# An antibody Fv against a Lactococcus phage head-tail adapter protein

Target sequence: MSVINLLETIAPDVKVVFKDKQNKTIIKWKQGFDTKILDPTFKFKKILTLDPERADYITVIVGD

Starting Fv sequence: VH: EVQLVESGGGLVQPGGSLRLSCAASGFEFKYAFMHWVRQAPGKGLEWVASIYTYTGYTSYADSVKGRFTISADTSKNTAYLQMNSLRAEDTAVYYCARSGNDDDDFWKFYYMVYWGQGTLVTVSS VL: DIQMTQSPSSLSASVGDRVTITCRASQSVDDDYLAWYQQKPGKAPKLLIYSISTLQSGVPSRFSGSRSGTDFTLTISSLQPEDFATYYCQQLNFPPPYTFGQGTKVELK

Predicted structure:
């Protein structure tokens, strides 16, 4: 599953925090934001974990 | 401790060029919004340019489009503002600023949380 | 582009006064990304408030922000000696430009 696949499935206004494998925040995303800020390479990164436990945002760790 | 230090300001003639640097410490540049904001003597704040360092996405105020270029070197934790075709109205203190990125607060990612001390650019004959 | 019209341009006040500063946006927007800054002479701006009403860490609770339509308000409930400064609003709605208000200078009466 890739970043772009996730963005195609989540509802408007859903918040996502994307992190690298070192748990460093890459970007804080709200569904509906202008995708111009996203690099095509980032859109094809693999989702390694998806943690929905927080009420305010989903945490997603991405890899290559 | 996050710190931003601007350098490269000085006196330059109209039509000249100058390169400003913003050196960062206390955080990594890999995933940051960096901004330049200027303030003419006795005047208000004006946004100049922004870059998202991870993707290289850049944006510019209309007053500087085609003349100024923002860039970043993440290996040096430094942002730059290349200023060409300088005009008298470009005379200002230039601040760099950074988004909040390591905070639990989701929205700080989009606000100018950390500021440098500024560097003065004077464009005069 | 969204212009921010800030008022008043200056005001005089005494320690203990309630101070209100207003920024008006030229357009109504659904998600208003609005910040307030304090700037003292010779210093860089300091973030006070982000997301209209959220206090930045270390900012005293006498500062508050609010919204009514396209009007955004910074309030200082009881002015202190260290609050004499110039205040700016800024809208940060993506996509840029990220425009500032013209500033309000708060002076000792």
């Amino acid at each position: 599953m890739s970043v772009i696949n996730l963005l195609e499935t989540i509802a408007p206004d859903v918040k996502v925090v994307f992190k690298d494998k070192q748990n460093k925040t890459i970007i804080k995303w709200k569904q509906g934001f202008d995708t111009k800020i996203l690099d095509p390479t980032f859109k094809f990164k693999k989702i390694l974990t998806l943690d929905p436990e927080r009420a305010d945002y989903i945490t997603v760790i991405v890899g290559d | 401790e996050v710190q931003l230090v601007e350098s490269g300001g000085g006196l330059v003639q109209p039509g000249g060029s100058l390169r400003l640097s913003c050196a960062a410490s206390g955080f990594e540049f890999k995933y940051a919004f960096m901004h330049w904001v200027r303030q003419a003597p006795g005047k208000g704040l004006e946004w100049v340019a922004s870059i998202y360092t991870y993707t290289g996405y850049t944006s510019y105020a209309d007053s500087v489009k085609g003349r100024f270029t923002i860039s970043a070197d993440t290996s040096k934790n430094t942002a730059y503002l290349q200023m060409n075709s300088l005009r008298a109205e470009d005379t200002a203190v230039y601040y760099c600023a950074r988004s909040g990125n390591d905070d639990d607060d989701f929205w700080k990612f989009y606000y100018m949380v950390y500021w440098g001390q500024g560097t003065l650019v004077t464009v005069s004959s | 582009d969204i212009q921010m019209t800030q008022s008043p341009s200056s005001l005089s006040a005494s320690v203990g006064d309630r101070v209100t500063i207003t920024c008006r946006a030229s357009q109504s927007v659904d998600d208003d990304y609005l910040a307030w800054y304090q700037q003292k002479p010779g210093k860089a701006p300091k973030l006070l408030i982000y997301s209209i009403s959220t206090l930045q860490s270390g900012v005293p609770s006498r500062f508050s922000g609010s919204r009514s339509g396209t009007d955004f308000t910074l309030t200082i409930s009881s002015l202190q000696p260290e609050d004499f400064a110039t205040y700016y609003c800024q809208q940060l709605n993506f996509p840029p430009p990220y425009t500032f208000g013209q500033g309000t200078k708060v002076e000792l009466k």

The target is a phage head-tail adapter protein from Lactococcus, possibly just one domain of it. The site includes strand residues K15 to V17 and I26 to K30, loop residues such as F33 and D34, and a helical patch around I37. In the starting design, the first two loops of the heavy chain (HC) meet target I26, I37 and their neighbours, while CDR-H3 gathers around target K28. The light chain (LC) reaches target K30 and D34.

Every structure and outcome here comes from computation, with no experiment behind it. Residues are numbered sequentially along each chain, rather than by an antibody scheme. Each mutant is built on, and compared with, the working design, meaning the best one so far.

## CDR-H3 and the flanking loops

HC F109I scores far below the starting design. The phenylalanine lies against target I27 and K28, but with isoleucine the Fv can no longer be placed reliably on the target. Both side chains are hydrophobic, so shape may be the issue: isoleucine is shorter and branches next to the backbone, which could crowd the loop.

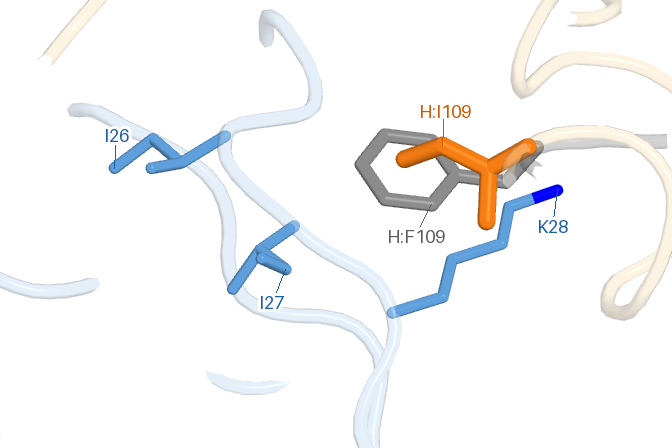
HC F109I beside target I26, I27 and K28, with the old side chain in gray, the new one in orange and target residues in blue. Throughout, dashed lines are the polar contacts of just the one model drawn; a bond that most other predictions lack is treated as absent in the text.

With HC F33V and LC D31W together, computed binding drops sharply. Originally HC F33 touches target I37, and LC D31 forms a salt bridge with target K30. Valine shortens the reach toward I37, and tryptophan replaces a complementary charge with bulk. The mutant yields no dependable complex, and either substitution could be responsible.

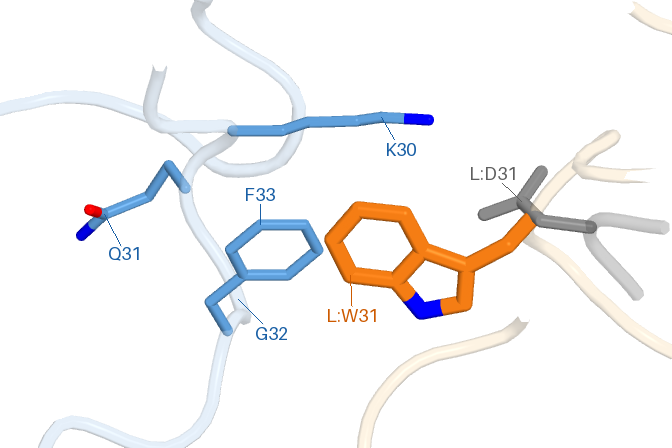
LC D31W near target K30, Q31, G32 and F33.

HC F106L weakens the modelled interaction. The ring spreads across target K15, V17, K28, W29 and Y57, whereas leucine reaches only K28. HC D103 also loses its backbone hydrogen bond to target K28, and HC W107 leaves target F33. A broad, flat side chain seems to suit this surface of lysine stems and nonpolar groups, and it may steady the surrounding loop.

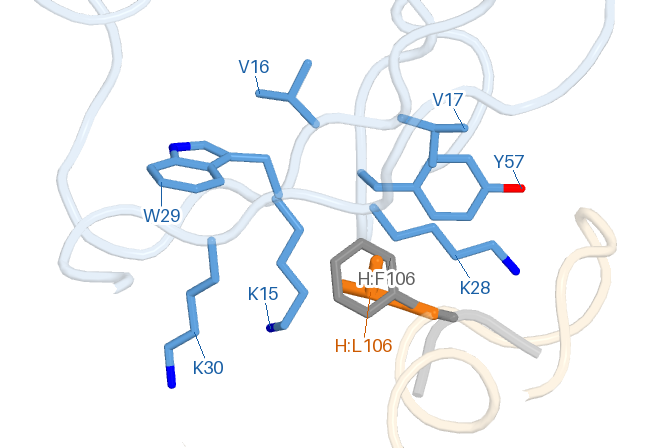
HC F106L with target K15, V17, K28, W29 and Y57.

The modelled interface deteriorates badly with HC F33M/D102H. Methionine replaces the rigid ring against target I37 with a flexible chain, and histidine removes a negative charge that only grazes target K24. No trustworthy arrangement emerges, so the two effects cannot be separated. The working design remains the starting one.

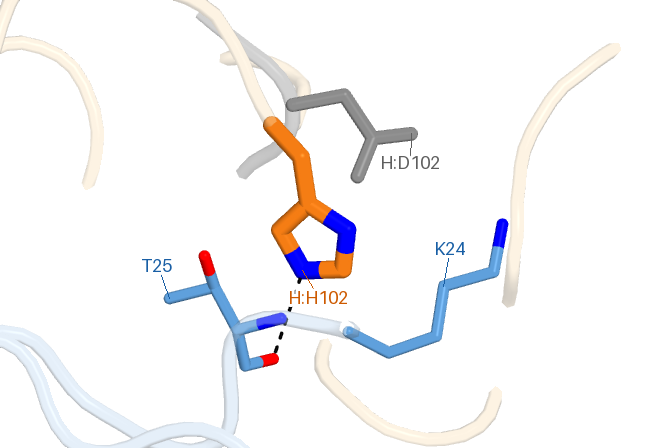
HC D102H near target K24 and T25.

## The light chain edge and the helical patch

LC Y33F scores above the working design. The tyrosine only brushes target K30 and F33, while the phenylalanine settles against the target F33 ring. The sole chemical difference is a hydroxyl, and removing it probably lets the ring approach a nonpolar partner without burying a polar group. This mutant becomes the working design.

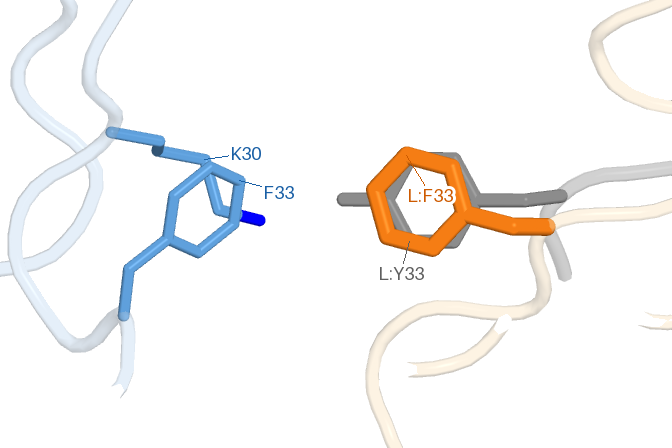
LC Y33F beside target K30 and F33.

Computed binding goes down with HC Y57D. Tyrosine rests on target K36 and I37, and aspartate keeps no consistent contact, despite the nearby lysine. The loss spreads: HC F33 and Y52 both let go of target I37, and HC T55 loses its hydrogen bond to the I37 backbone. The ring appears to support a whole cluster around that isoleucine, which a short, charged side chain cannot do.

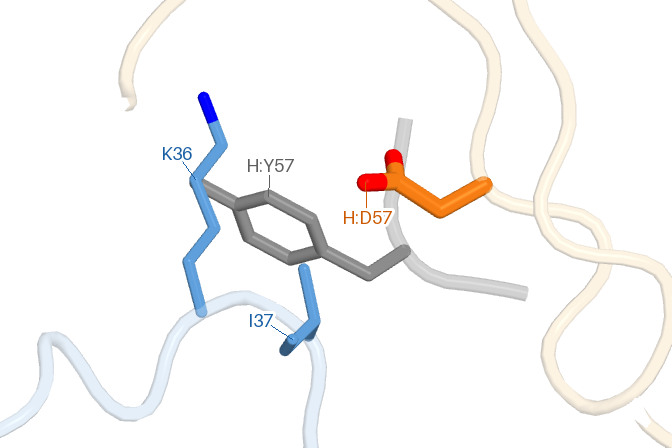
HC Y57D next to target K36 and I37.

## Along the K28 strand

HC F33Y/F109P scores far below the working design. Tyrosine adds a hydroxyl to the ring facing target I37, while proline removes the ring on target I27 and K28 and constrains the CDR-H3 backbone. Either might disrupt the fit, but the predicted complex is too uncertain to say which.

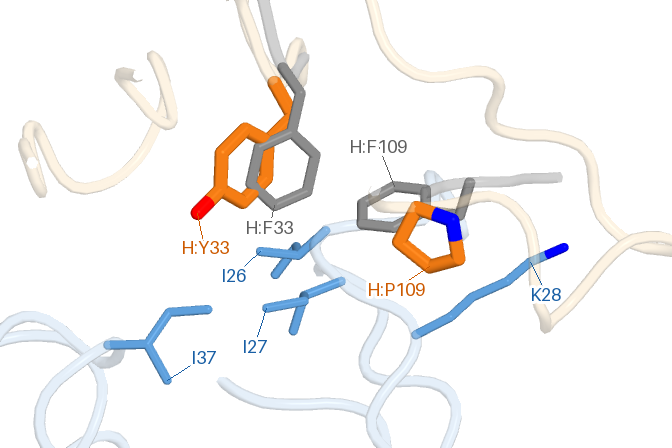
HC F33Y/F109P with target I26, I27, K28 and I37.

HC Y110D makes the modelled interaction much weaker. The tyrosine hydrogen-bonds to the backbone of target K28 and lies against K28 and F33. With aspartate, no convincing binding mode remains. A likely explanation is that it is too short to cover target F33 and brings a charge into a partly nonpolar space.

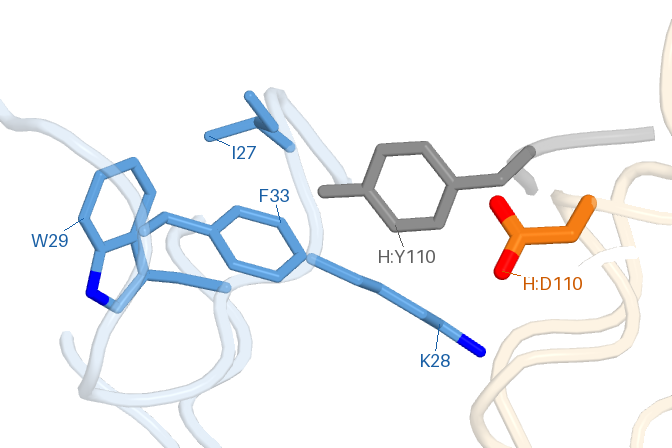
HC Y110D near target I27, K28, W29 and F33.

When HC F106L is made on the working design that carries LC Y33F, computed binding falls steeply. This time the Fv has no reliable placement at all. The result again suggests that leucine cannot replace the ring spanning target K15, V17, K28, W29 and Y57, although the contacts do not explain the larger penalty.

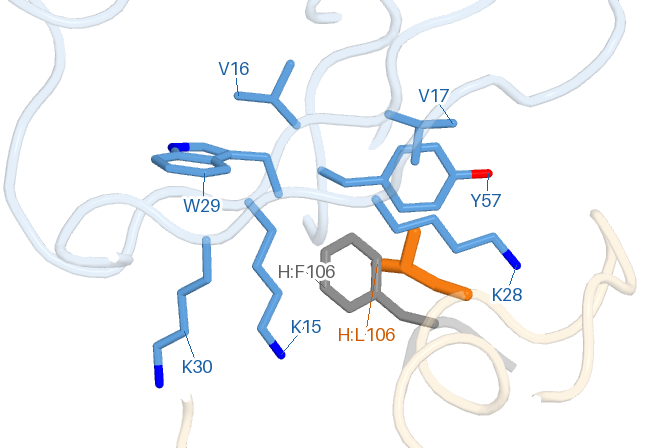
HC F106L among target K15, V17, K28, W29 and Y57.

For HC D105T/F109Y, the modelled interface deteriorates. HC Y109 keeps the contacts with target I27 and K28 and adds a hydrogen bond to the I26 backbone. Meanwhile, the backbone hydrogen bond from HC position 105 to target K28 disappears, and threonine only skims that lysine. Losing this bond and a nearby negative charge may outweigh the gain, though neither substitution is tested alone.

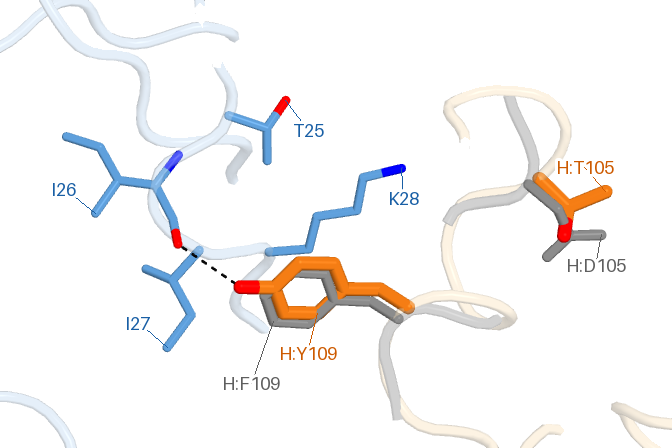
HC D105T/F109Y along target T25, I26, I27 and K28.

HC W107F/F109Q strengthens the modelled interaction. The smaller ring at HC 107 retains the contacts with target K15, K30 and F33. Glutamine at HC 109 stays against target I27 and trades nonpolar contact with K28 for hydrogen bonds to the backbone of I26 and K28. HC F106 also reaches target V16.

A slender side chain ending in an amide can both donate and accept hydrogen bonds, which plausibly suits an exposed strand backbone. The gain belongs to the pair, however, and both substitutions enter the working design.

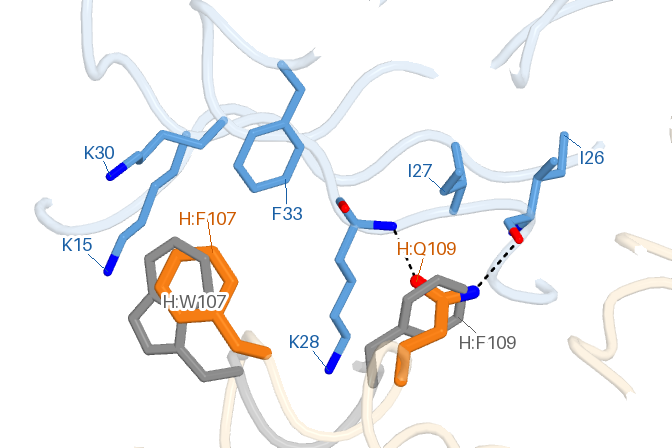
HC W107F/F109Q with target K15, I26, I27, K28, K30 and F33.

HC D102T/Q109W scores below this new working design. By now HC D102 touches and hydrogen-bonds to target T25 and forms a salt bridge with target K28, while threonine has only a marginal contact with K28. Tryptophan at HC 109 covers target I27 and K28 but lacks the glutamine's bonds to the backbone. Both substitutions give up polar interactions, and the extra bulk apparently does not compensate.

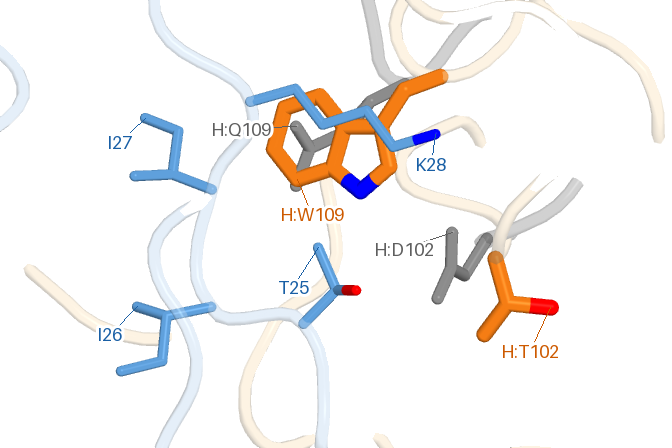
HC D102T/Q109W beside target T25, I26, I27 and K28.

Computed binding goes down with HC Y110Q. Glutamine still touches target F33 but loses the tyrosine's contact and hydrogen bond with K28. The neighbours shift too: HC F107 leaves target K30 and F33, and HC F106 leaves V16. New contacts from HC T55 to target I37, HC Q109 to K28 and LC F33 to K30 do not make up the difference. Glutamine may simply be a poorer partner for target F33 than a ring is.

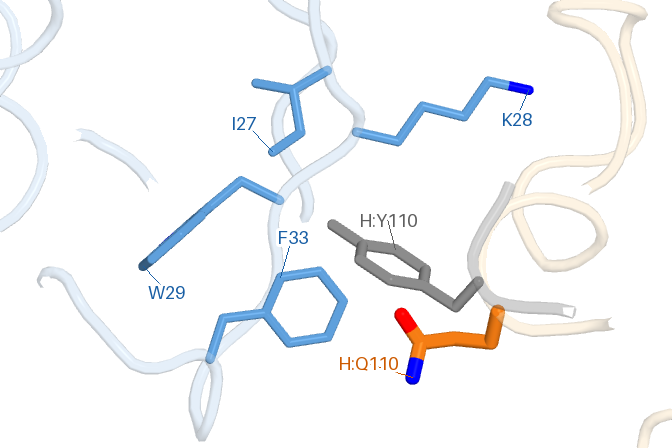
HC Y110Q near target I27, K28, W29 and F33.

The modelled interface improves with HC G100D/Y110F. Phenylalanine keeps a ring against target F33, although it too gives up the contact and hydrogen bond with K28. Aspartate at HC 100 lightly touches target K28, where glycine had no stable contact, and HC N101 gains a backbone hydrogen bond to that lysine. The shifts at HC T55, F106, F107 and Q109 match those in the previous mutant, so they are unlikely to explain the opposite outcome.

The tyrosine's hydrogen bond is therefore dispensable in this setting. The retained ring, an added negative charge near target K28 and a less flexible loop may all contribute. Both substitutions are carried forward.

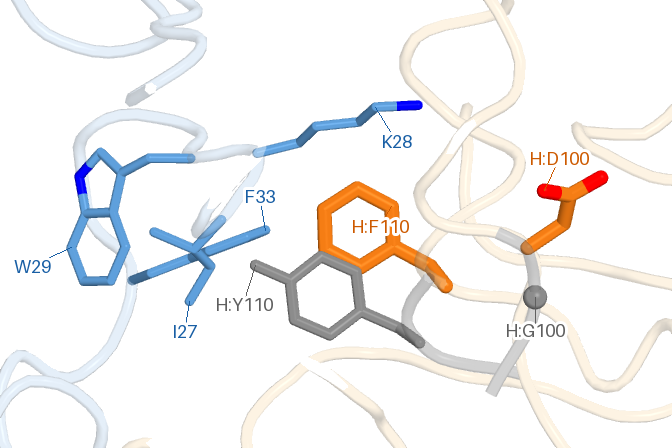
HC G100D/Y110F with target I27, K28, W29 and F33.

## Around target I37 and F33

Combining HC Y52H with LC F33L weakens the modelled interaction. Histidine keeps the hydrogen bond to the target I26 backbone and touches I26 and I27, but no longer reaches I37. Leucine at LC 33 loses the contact with target F33. HC T55 moves from target I37 to F42, and HC N101 loses its bond to K28, while HC F106 picks up K30 and F33. Each smaller side chain abandons a hydrophobic partner, so either could account for the decline, and neither is kept.

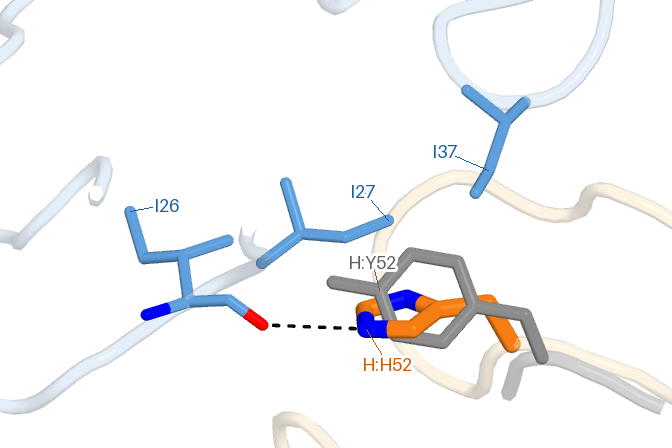
HC Y52H beside target I26, I27 and I37.

## The assembled interface

The best design carries HC G100D/W107F/F109Q/Y110F and LC Y33F. It scores far above the starting design, and its interface is predicted with confidence.

Final Fv sequence: VH: EVQLVESGGGLVQPGGSLRLSCAASGFEFKYAFMHWVRQAPGKGLEWVASIYTYTGYTSYADSVKGRFTISADTSKNTAYLQMNSLRAEDTAVYYCARSDNDDDDFFKQFYMVYWGQGTLVTVSS VL: DIQMTQSPSSLSASVGDRVTITCRASQSVDDDFLAWYQQKPGKAPKLLIYSISTLQSGVPSRFSGSRSGTDFTLTISSLQPEDFATYYCQQLNFPPPYTFGQGTKVELK

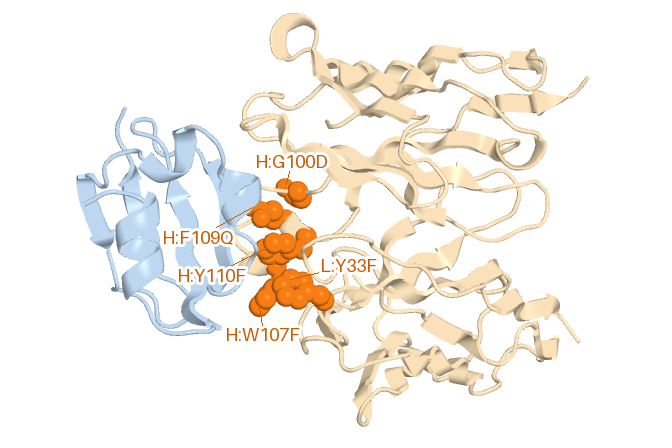
The whole final complex, with the target in pale blue, the binder in pale orange and side chains that differ from the start as orange spheres.

## What this target wants from a binder

Along the target strand, the predictions favor polar groups around K28. The backbones of HC N101, D103 and D105 hydrogen-bond to that lysine, and HC Q109 bonds to its backbone. Acidic residues at HC 100, 102 and 105 appear to suit this region, though each was varied only alongside another substitution.

Around this polar centre, the predictions favor aromatic rings. HC F106 covers target K15, V17, W29 and Y57, with HC F107 also on K15. HC F110 and LC F33 meet target F33, where phenylalanine seems sufficient without a hydroxyl. HC F33, Y52 and Y57 surround target I37. The evidence is most direct for HC 106, HC 57 and LC 33, and more tentative for HC 33 and 52, which never changed alone.

The models argue against leucine at HC 106, aspartate at HC 57 or 110, glutamine at HC 110 and isoleucine at HC 109. Mutants with proline, tyrosine or tryptophan at HC 109 also score lower, although each carries a second substitution. Overall, computed binding is best when rings cover the target's nonpolar patches and CDR-H3 offers hydrogen-bonding partners to the K28 strand.